Side chain swaps in a minibinder against a MaoC-like dehydratase domain

The target is a bacterial protein annotated as "N-terminal of MaoC-like dehydratase domain-containing protein".

Target sequence: MLSEEDLNDKVGYQLPGGEYLLEPYKNWLTNDAVGAPNESSELAHPMFCYYGALASMGLSLEEFFAVFDASSDDGVMFGEAEIDIRRPLNPGSTYTVAGQVTGAIRKNSRKLGVFDLVDFELVLHDGDELVGVSRNSFIFPRELNNDYE

Starting binder sequence: GRRYRIRPDGEVEVEMDPGDDPEPNKYFILLIRFLAVAMQRPIKDLLDYVEALINDPALNAEFARRFGGPVDRARRRLRNLLVIYRDAFGR

Structure prediction before any mutation:
Amino acid sequence: MLSEEDLNDKVGYQLPGGEYLLEPYKNWLTNDAVGAPNESSELAHPMFCYYGALASMGLSLEEFFAVFDASSDDGVMFGEAEIDIRRPLNPGSTYTVAGQVTGAIRKNSRKLGVFDLVDFELVLHDGDELVGVSRNSFIFPRELNNDYE
Amino acid sequence: GRRYRIRPDGEVEVEMDPGDDPEPNKYFILLIRFLAVAMQRPIKDLLDYVEALINDPALNAEFARRFGGPVDRARRRLRNLLVIYRDAFGR
Repeated sequence: MLSEEDLNDKVGYQLPGGEYLLEPYKNWLTNDAVGAPNESSELAHPMFCYYGALASMGLSLEEFFAVFDASSDDGVMFGEAEIDIRRPLNPGSTYTVAGQVTGAIRKNSRKLGVFDLVDFELVLHDGDELVGVSRNSFIFPRELNNDYE
Repeated sequence: GRRYRIRPDGEVEVEMDPGDDPEPNKYFILLIRFLAVAMQRPIKDLLDYVEALINDPALNAEFARRFGGPVDRARRRLRNLLVIYRDAFGR
């Protein structure tokens, strides 16, 4: 488990990033799943800002957890998410994804005990155009919640 | 543009610029309500949870009523989502 100082020092950590190709068939599958129109759709389902950002942030989820001295076995959970869509994505287009850790703070609650709240932001660009932002949180249970320090 | 805020309890808040078309919101809300239920579990269990829904006749019937349509259509829809979820949440 990271010290609180080492945790806080993760703020500003740059994710490797990558490129996300929004394959048209994946958009078709998503629209079909929710009953959205699929014929002639030139615009992507809104969730692809979220899906594409996570898929192309340059780390697997397990690798991300390891940055914080955790693994999936520690029971990492989703926190809040925010999807800021500047314009709809287009199926068949490729976007660049970049991201960074924007918050990393140790908390204590009655329900969870000691946990680390890690916020990170992923941005999608079409060339120089910012098209979307995904702001995400992970909750890292830190099973060492037995101190009243 | 527009901004969706998703709480762990499955509530979705939407902020839109004046004059933006609200039509896309309805397709988003159904998907997010499903995802929010899955997000109440450890991340490692997400894909297994979706697969369990696909394979559970009793749970599938109840899910089909909430998701809409016959059970076979619900299973197809869940399989579609599993492809997307493996992309975003898998290895």

Every structure and binding outcome described here is predicted by computation, not measured.

The first mutant swaps Ile6 to Gln in the binder's first strand, where the isoleucine rests against target Ala81 and Ile83 and shares a backbone hydrogen bond with Ala81. The modelled interface deteriorates sharply, so the starting design remains the parent, the best design so far. The mutant cannot be placed reliably on the target. A polar amide probably suits this nonpolar patch poorly.

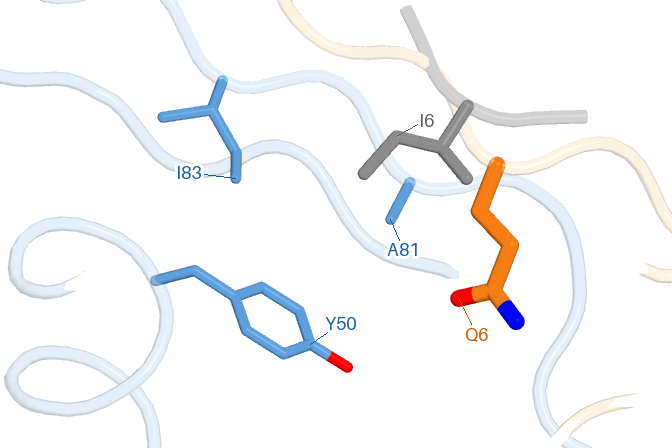
Binder Ile6 to Gln, with the old side chain gray, the new one orange, and target Tyr50, Ala81 and Ile83 blue. Throughout, dashed lines are the polar contacts of just the one model drawn; the text follows the consensus of the predictions, so the two can differ.

In the binder's fourth helix, Ile84 touches target Lys26, Phe48 and Tyr51. Swapping Ile84 to Trp leaves predicted binding about the same, and the swap is not kept. The tryptophan touches only Tyr51, and binder Asn80 loses its hydrogen bonds to the target. A new contact between binder Phe67 and target Val34 may partly compensate.

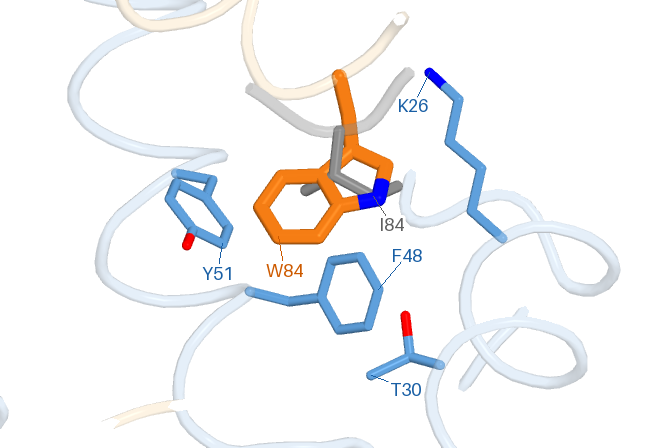
Binder Ile84 to Trp, with target Lys26, Phe48 and Tyr51.

The next swap, Arg3 to Glu, alters a first-strand residue that forms a salt bridge with target Glu82, touches Asp84 and lies near the like-charged Arg135. The mutant is predicted to bind more weakly and is set aside. The salt bridge is gone, and the new carboxylate sits close to both acidic target residues, which probably repel it.

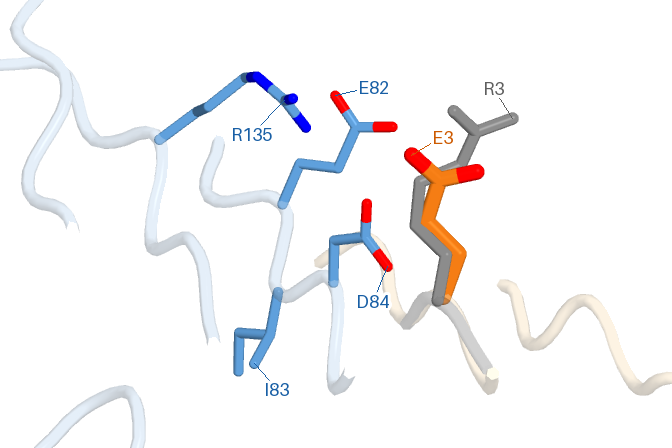
Binder Arg3 to Glu, with target Glu82, Asp84 and Arg135.

Tyr27, in the binder's first helix, lies along the target loop of Gly35, Ala36 and Pro37. With Tyr27 to Ile, the modelled interface deteriorates, and the tyrosine stays. Isoleucine reaches Ala36 and Pro37 but misses Gly35. Reduced coverage of the loop may matter in this parent, though that small difference is an uncertain explanation.

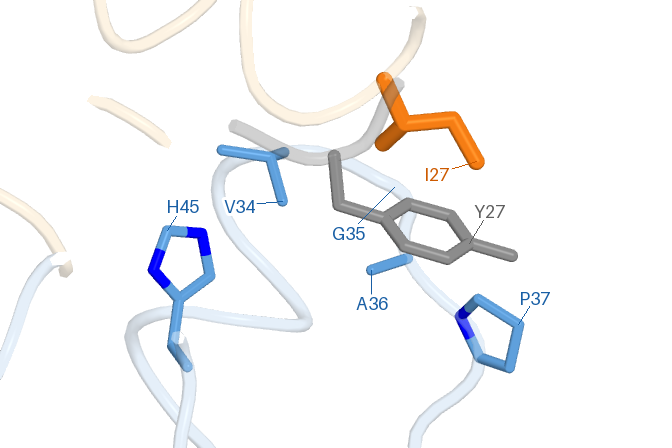
Binder Tyr27 to Ile, with target Gly35, Ala36 and Pro37.

Val83 to Arg changes a fourth-helix residue that leans on target Leu29. This mutant is predicted to bind much more weakly and is dropped. Arginine still touches Leu29, but binder Asn80 loses its hydrogen bond to that residue's backbone, and binder Ile84 parts from target Phe48. A long, positive side chain in the neighborhood of target Lys26 may disturb how the helix sits.

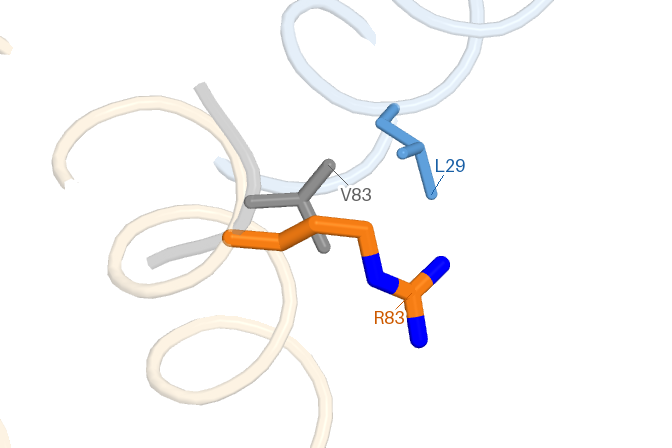
Binder Val83 to Arg, with target Leu29.

Another mutant swaps Ile6 to Trp, again replacing the strand residue that contacts target Ala81 and Ile83. The modelled interface improves, and this mutant becomes the parent. Tryptophan keeps those contacts and the backbone hydrogen bond while also reaching target Met47 and Tyr50. Nearby, binder Tyr4 and Arg5 gain packing against the target strand. The broad indole ring probably fills nonpolar space between that strand and the adjacent target helix.

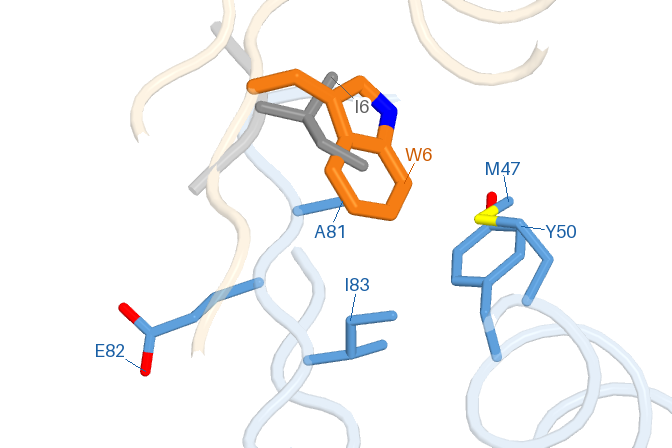
Binder Ile6 to Trp, with target Met47, Tyr50, Ala81 and Ile83.

On the same binder strand, Tyr4 covers target Ile83 and Ile85 and makes a backbone hydrogen bond with Ile83. After the swap of Tyr4 to Gln, the design is predicted to bind more weakly, so the parent stands. Glutamine preserves the interactions with Ile83 but loses Ile85, and binder Arg5 loses its salt bridge to target Glu82. An aromatic ring is likely a better partner than an amide for these isoleucines.

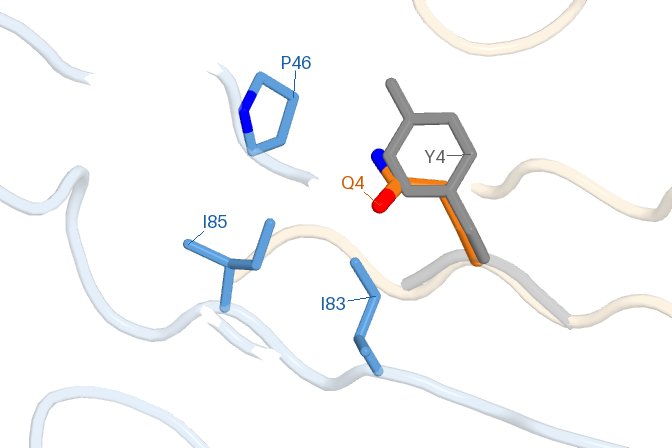
Binder Tyr4 to Gln, with target Pro46, Ile83 and Ile85.

Phe28 to Val shrinks a first-helix side chain that meets target His45, Pro46, Met47 and Ile83. The mutant is predicted to bind more tightly and takes over as parent, carrying Trp6 with it. Valine gives up Ile83 and keeps the rest, so the contacts alone do not explain the gain. Perhaps a smaller residue fits more easily beside binder Trp6, which uses the same part of the target.

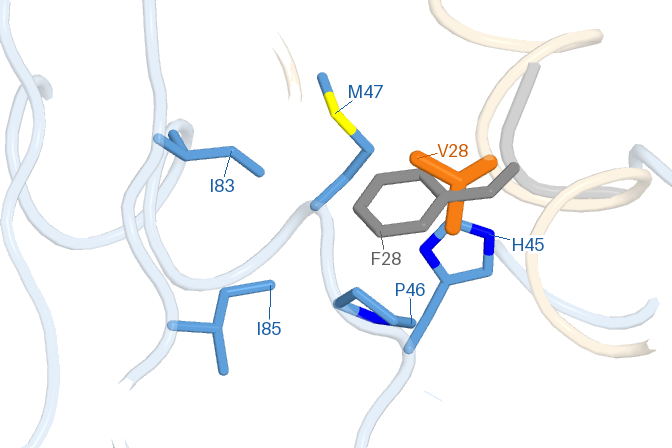
Binder Phe28 to Val, with target His45, Pro46, Met47 and Ile83.

Further along that helix, binder Leu30 only grazes target Val34. Swapping Leu30 to Tyr makes no appreciable difference to the modelled interface, and leucine is retained. The tyrosine finds no lasting contact with the target, which suggests that this position is peripheral.

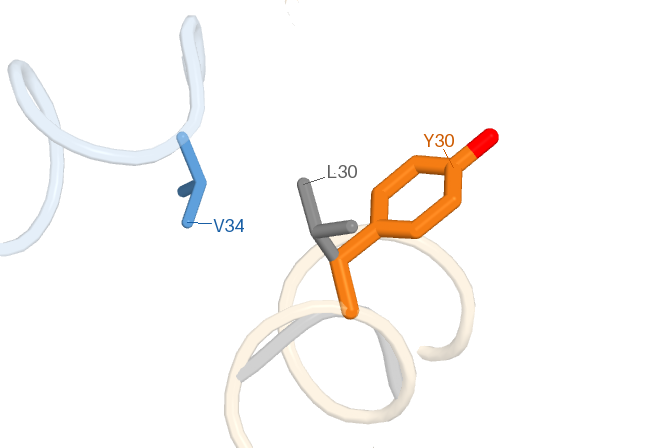
Binder Leu30 to Tyr, with target Val34.

Ile43, in the binder's second helix, nestles among target Phe65, Val76, Met77, Phe78 and Phe138, with a backbone hydrogen bond to Val76. The Ile43 to Val mutant is predicted to bind about as well as the parent and is not carried forward. Valine keeps all these interactions, so a slightly shorter branched hydrophobic side chain appears sufficient.

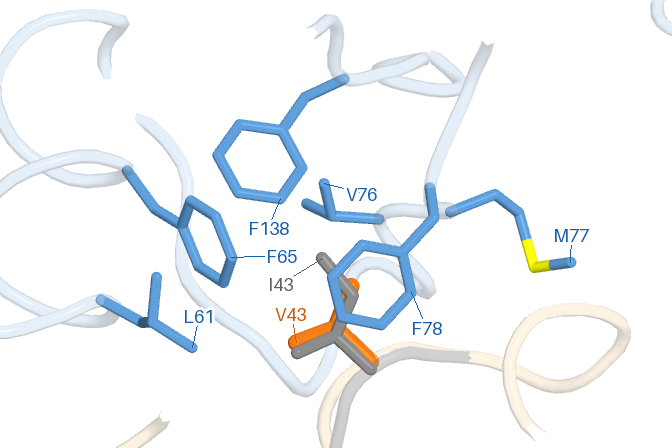
Binder Ile43 to Val, with target Phe65, Val76, Met77, Phe78 and Phe138.

Back on the first strand, Trp6 to Leu replaces the ring that now touches target Met47, Tyr50, Ala81 and Glu82. The modelled interface deteriorates greatly, and tryptophan stays. Leucine holds only the packing and backbone hydrogen bond with Ala81, while binder Tyr4 loses its packing against target Ile83. Taken with the isoleucine and glutamine variants, this suggests that the site favors reach and a broad surface as well as nonpolar character.

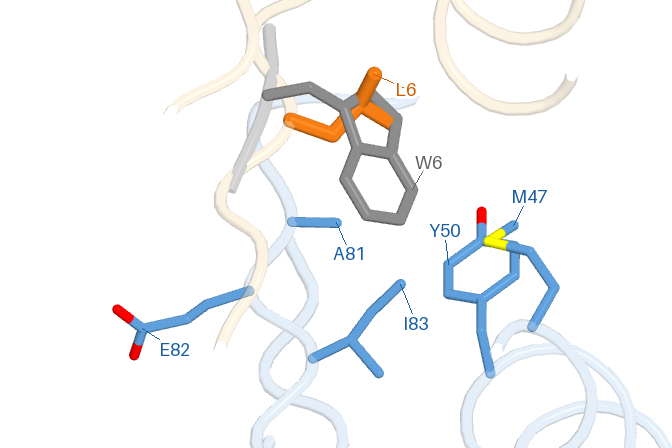
Binder Trp6 to Leu, with target Met47, Tyr50, Ala81 and Glu82.

Leu31, in the binder's first helix, sits against target Val34, His45 and Met47. With Leu31 to Ala, the design is predicted to bind more tightly, and Ala31 joins Trp6 and Val28 in the parent. Alanine only brushes those residues and target Tyr51. Elsewhere, binder Pro8, Phe34 and Phe89 gain contacts with target Phe78, Val34 and Leu61, respectively, although binder Tyr4 and Arg5 lose some packing. Removing bulk may let the surrounding binder surface settle onto the target.

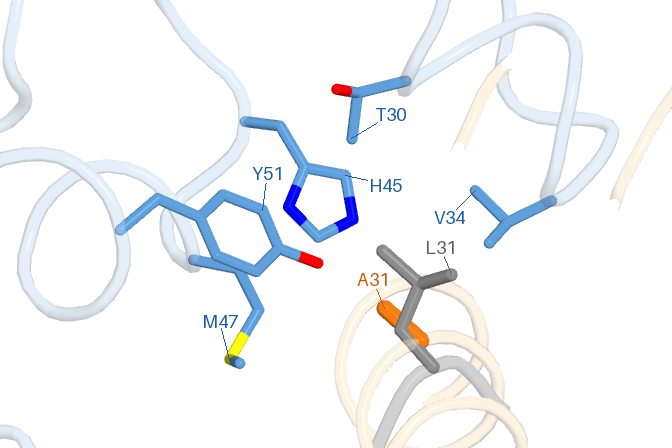
Binder Leu31 to Ala, with target Val34, His45, Met47 and Tyr51.

In this parent, Val83 on the fourth helix touches target Lys26 and Leu29. Swapping Val83 to Asp leaves predicted binding essentially level, and the parent is unchanged. Aspartate makes no persistent target contact, while binder Leu81 picks up target Thr30. The valine's packing therefore seems dispensable, and the earlier penalty for arginine more likely reflects its charge or length.

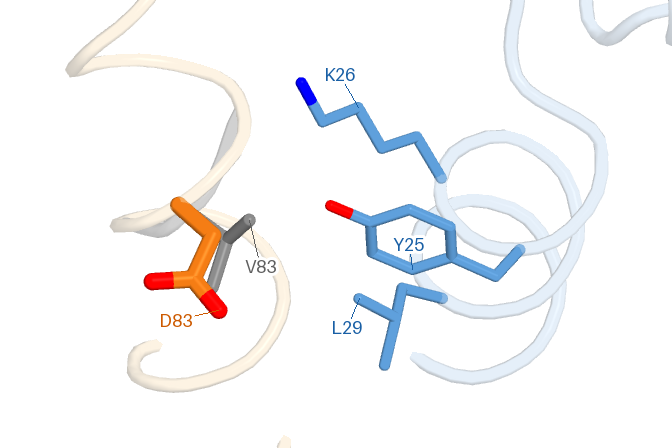
Binder Val83 to Asp, with target Tyr25, Lys26 and Leu29.

Tyr27 to Val replaces the first-helix ring that now spans target Val34 through Pro37, at a position with a backbone hydrogen bond to target His45. The modelled interface holds about steady, and the swap is not adopted. Valine retains only Ala36 and the hydrogen bond, but binder Tyr4 and Arg5 regain packing, and binder Asp87 gains a hydrogen bond to target Tyr20. These gains may offset the losses. Since isoleucine was tested in a different parent, the cost of removing the ring may depend on its surroundings.

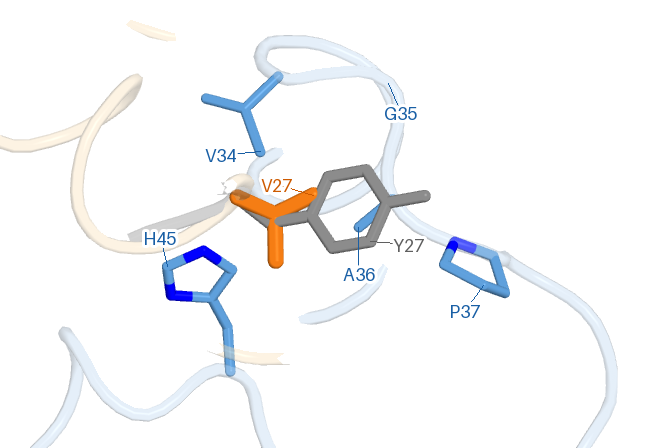
Binder Tyr27 to Val, with target Val34, Gly35, Ala36, Pro37 and His45.

Arg41 lies in a binder loop and makes only glancing contact with target Met77 and Phe78. Predicted binding is much the same after swapping Arg41 to Asn, so arginine remains. Asparagine skims the same residues, and neither polar side chain seems to contribute much there.

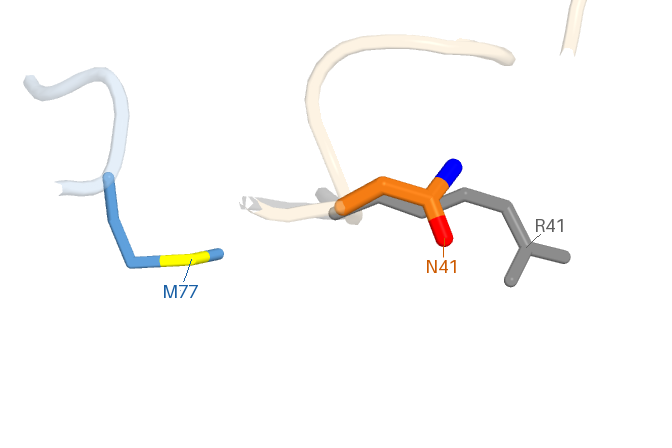
Binder Arg41 to Asn, with target Met77.

Arg7 to Gly removes a first-strand side chain that rests on target Glu80. The modelled interface is neither better nor worse, and the parent is kept. Glycine lightly touches target Gly79 and Glu80, and binder Pro8 loses contact with target Phe78. The arginine's packing apparently adds little.

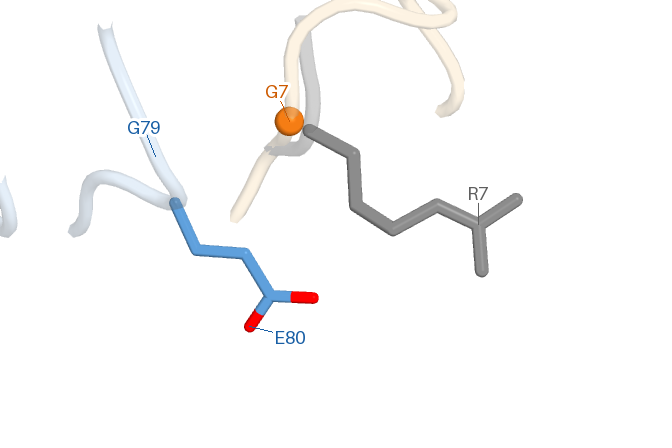
Binder Arg7 to Gly, with target Gly79 and Glu80.

On the fourth helix, binder Arg76 forms a salt bridge with target Asp32. The Arg76 to Ser mutant is predicted to bind about as tightly as the parent and does not replace it. Serine has no stable contact with the target. The bridge may be worth little, as is common when water competes for the charged groups.

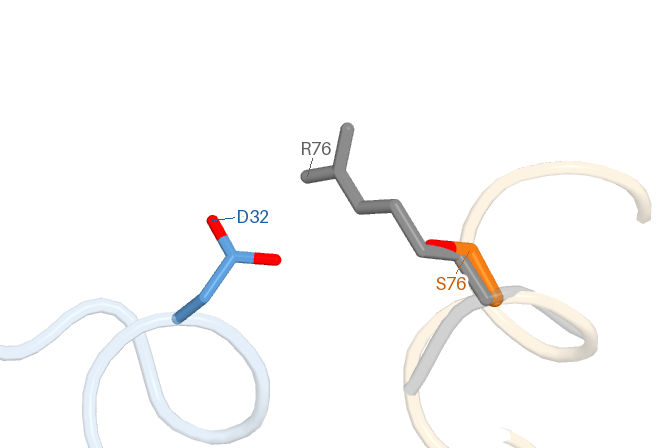
Binder Arg76 to Ser, with target Asp32.

The best design of the series combines Ile6 to Trp, Phe28 to Val and Leu31 to Ala. Its interface is modelled with confidence, and it is predicted to bind much more tightly than the starting design.

Final binder sequence: GRRYRWRPDGEVEVEMDPGDDPEPNKYVILAIRFLAVAMQRPIKDLLDYVEALINDPALNAEFARRFGGPVDRARRRLRNLLVIYRDAFGR

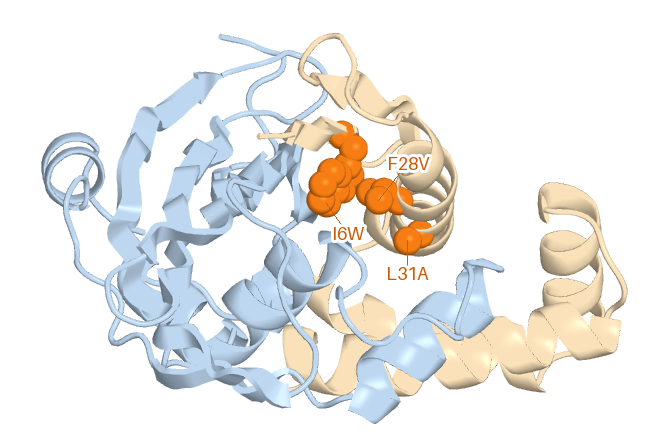
The whole final complex, with the target pale blue, the binder pale orange, and binder Trp6, Val28 and Ala31 as orange spheres.

The predictions favor a binder that pairs its first strand with the target backbone at Ala81, Ile83 and Ile85. On that binder strand, they favor a large aromatic at position 6 that reaches target Met47 and Tyr50, tyrosine over glutamine at position 4, and arginine over glutamate at position 3, beside target Glu82 and Asp84. In the binder's first helix, they favor small nonpolar residues at positions 28 and 31, facing target His45 and Met47. Tyrosine is a sound choice at position 27, although valine matches it in the final background.

Binder position 43 accepts isoleucine or valine in the hydrophobic patch around target Phe78. The fourth helix adds hydrogen bonds from binder Asn80 and packing from binder Phe89, though no swap tests either. Binder positions 7, 30, 41, 76 and 84 tolerate the swaps tried without predicted gain. The choices to avoid, on these predictions, are a polar or smaller aliphatic residue at binder position 6, glutamine at 4, a negative charge at 3, extra bulk at 28 and 31, and arginine at 83.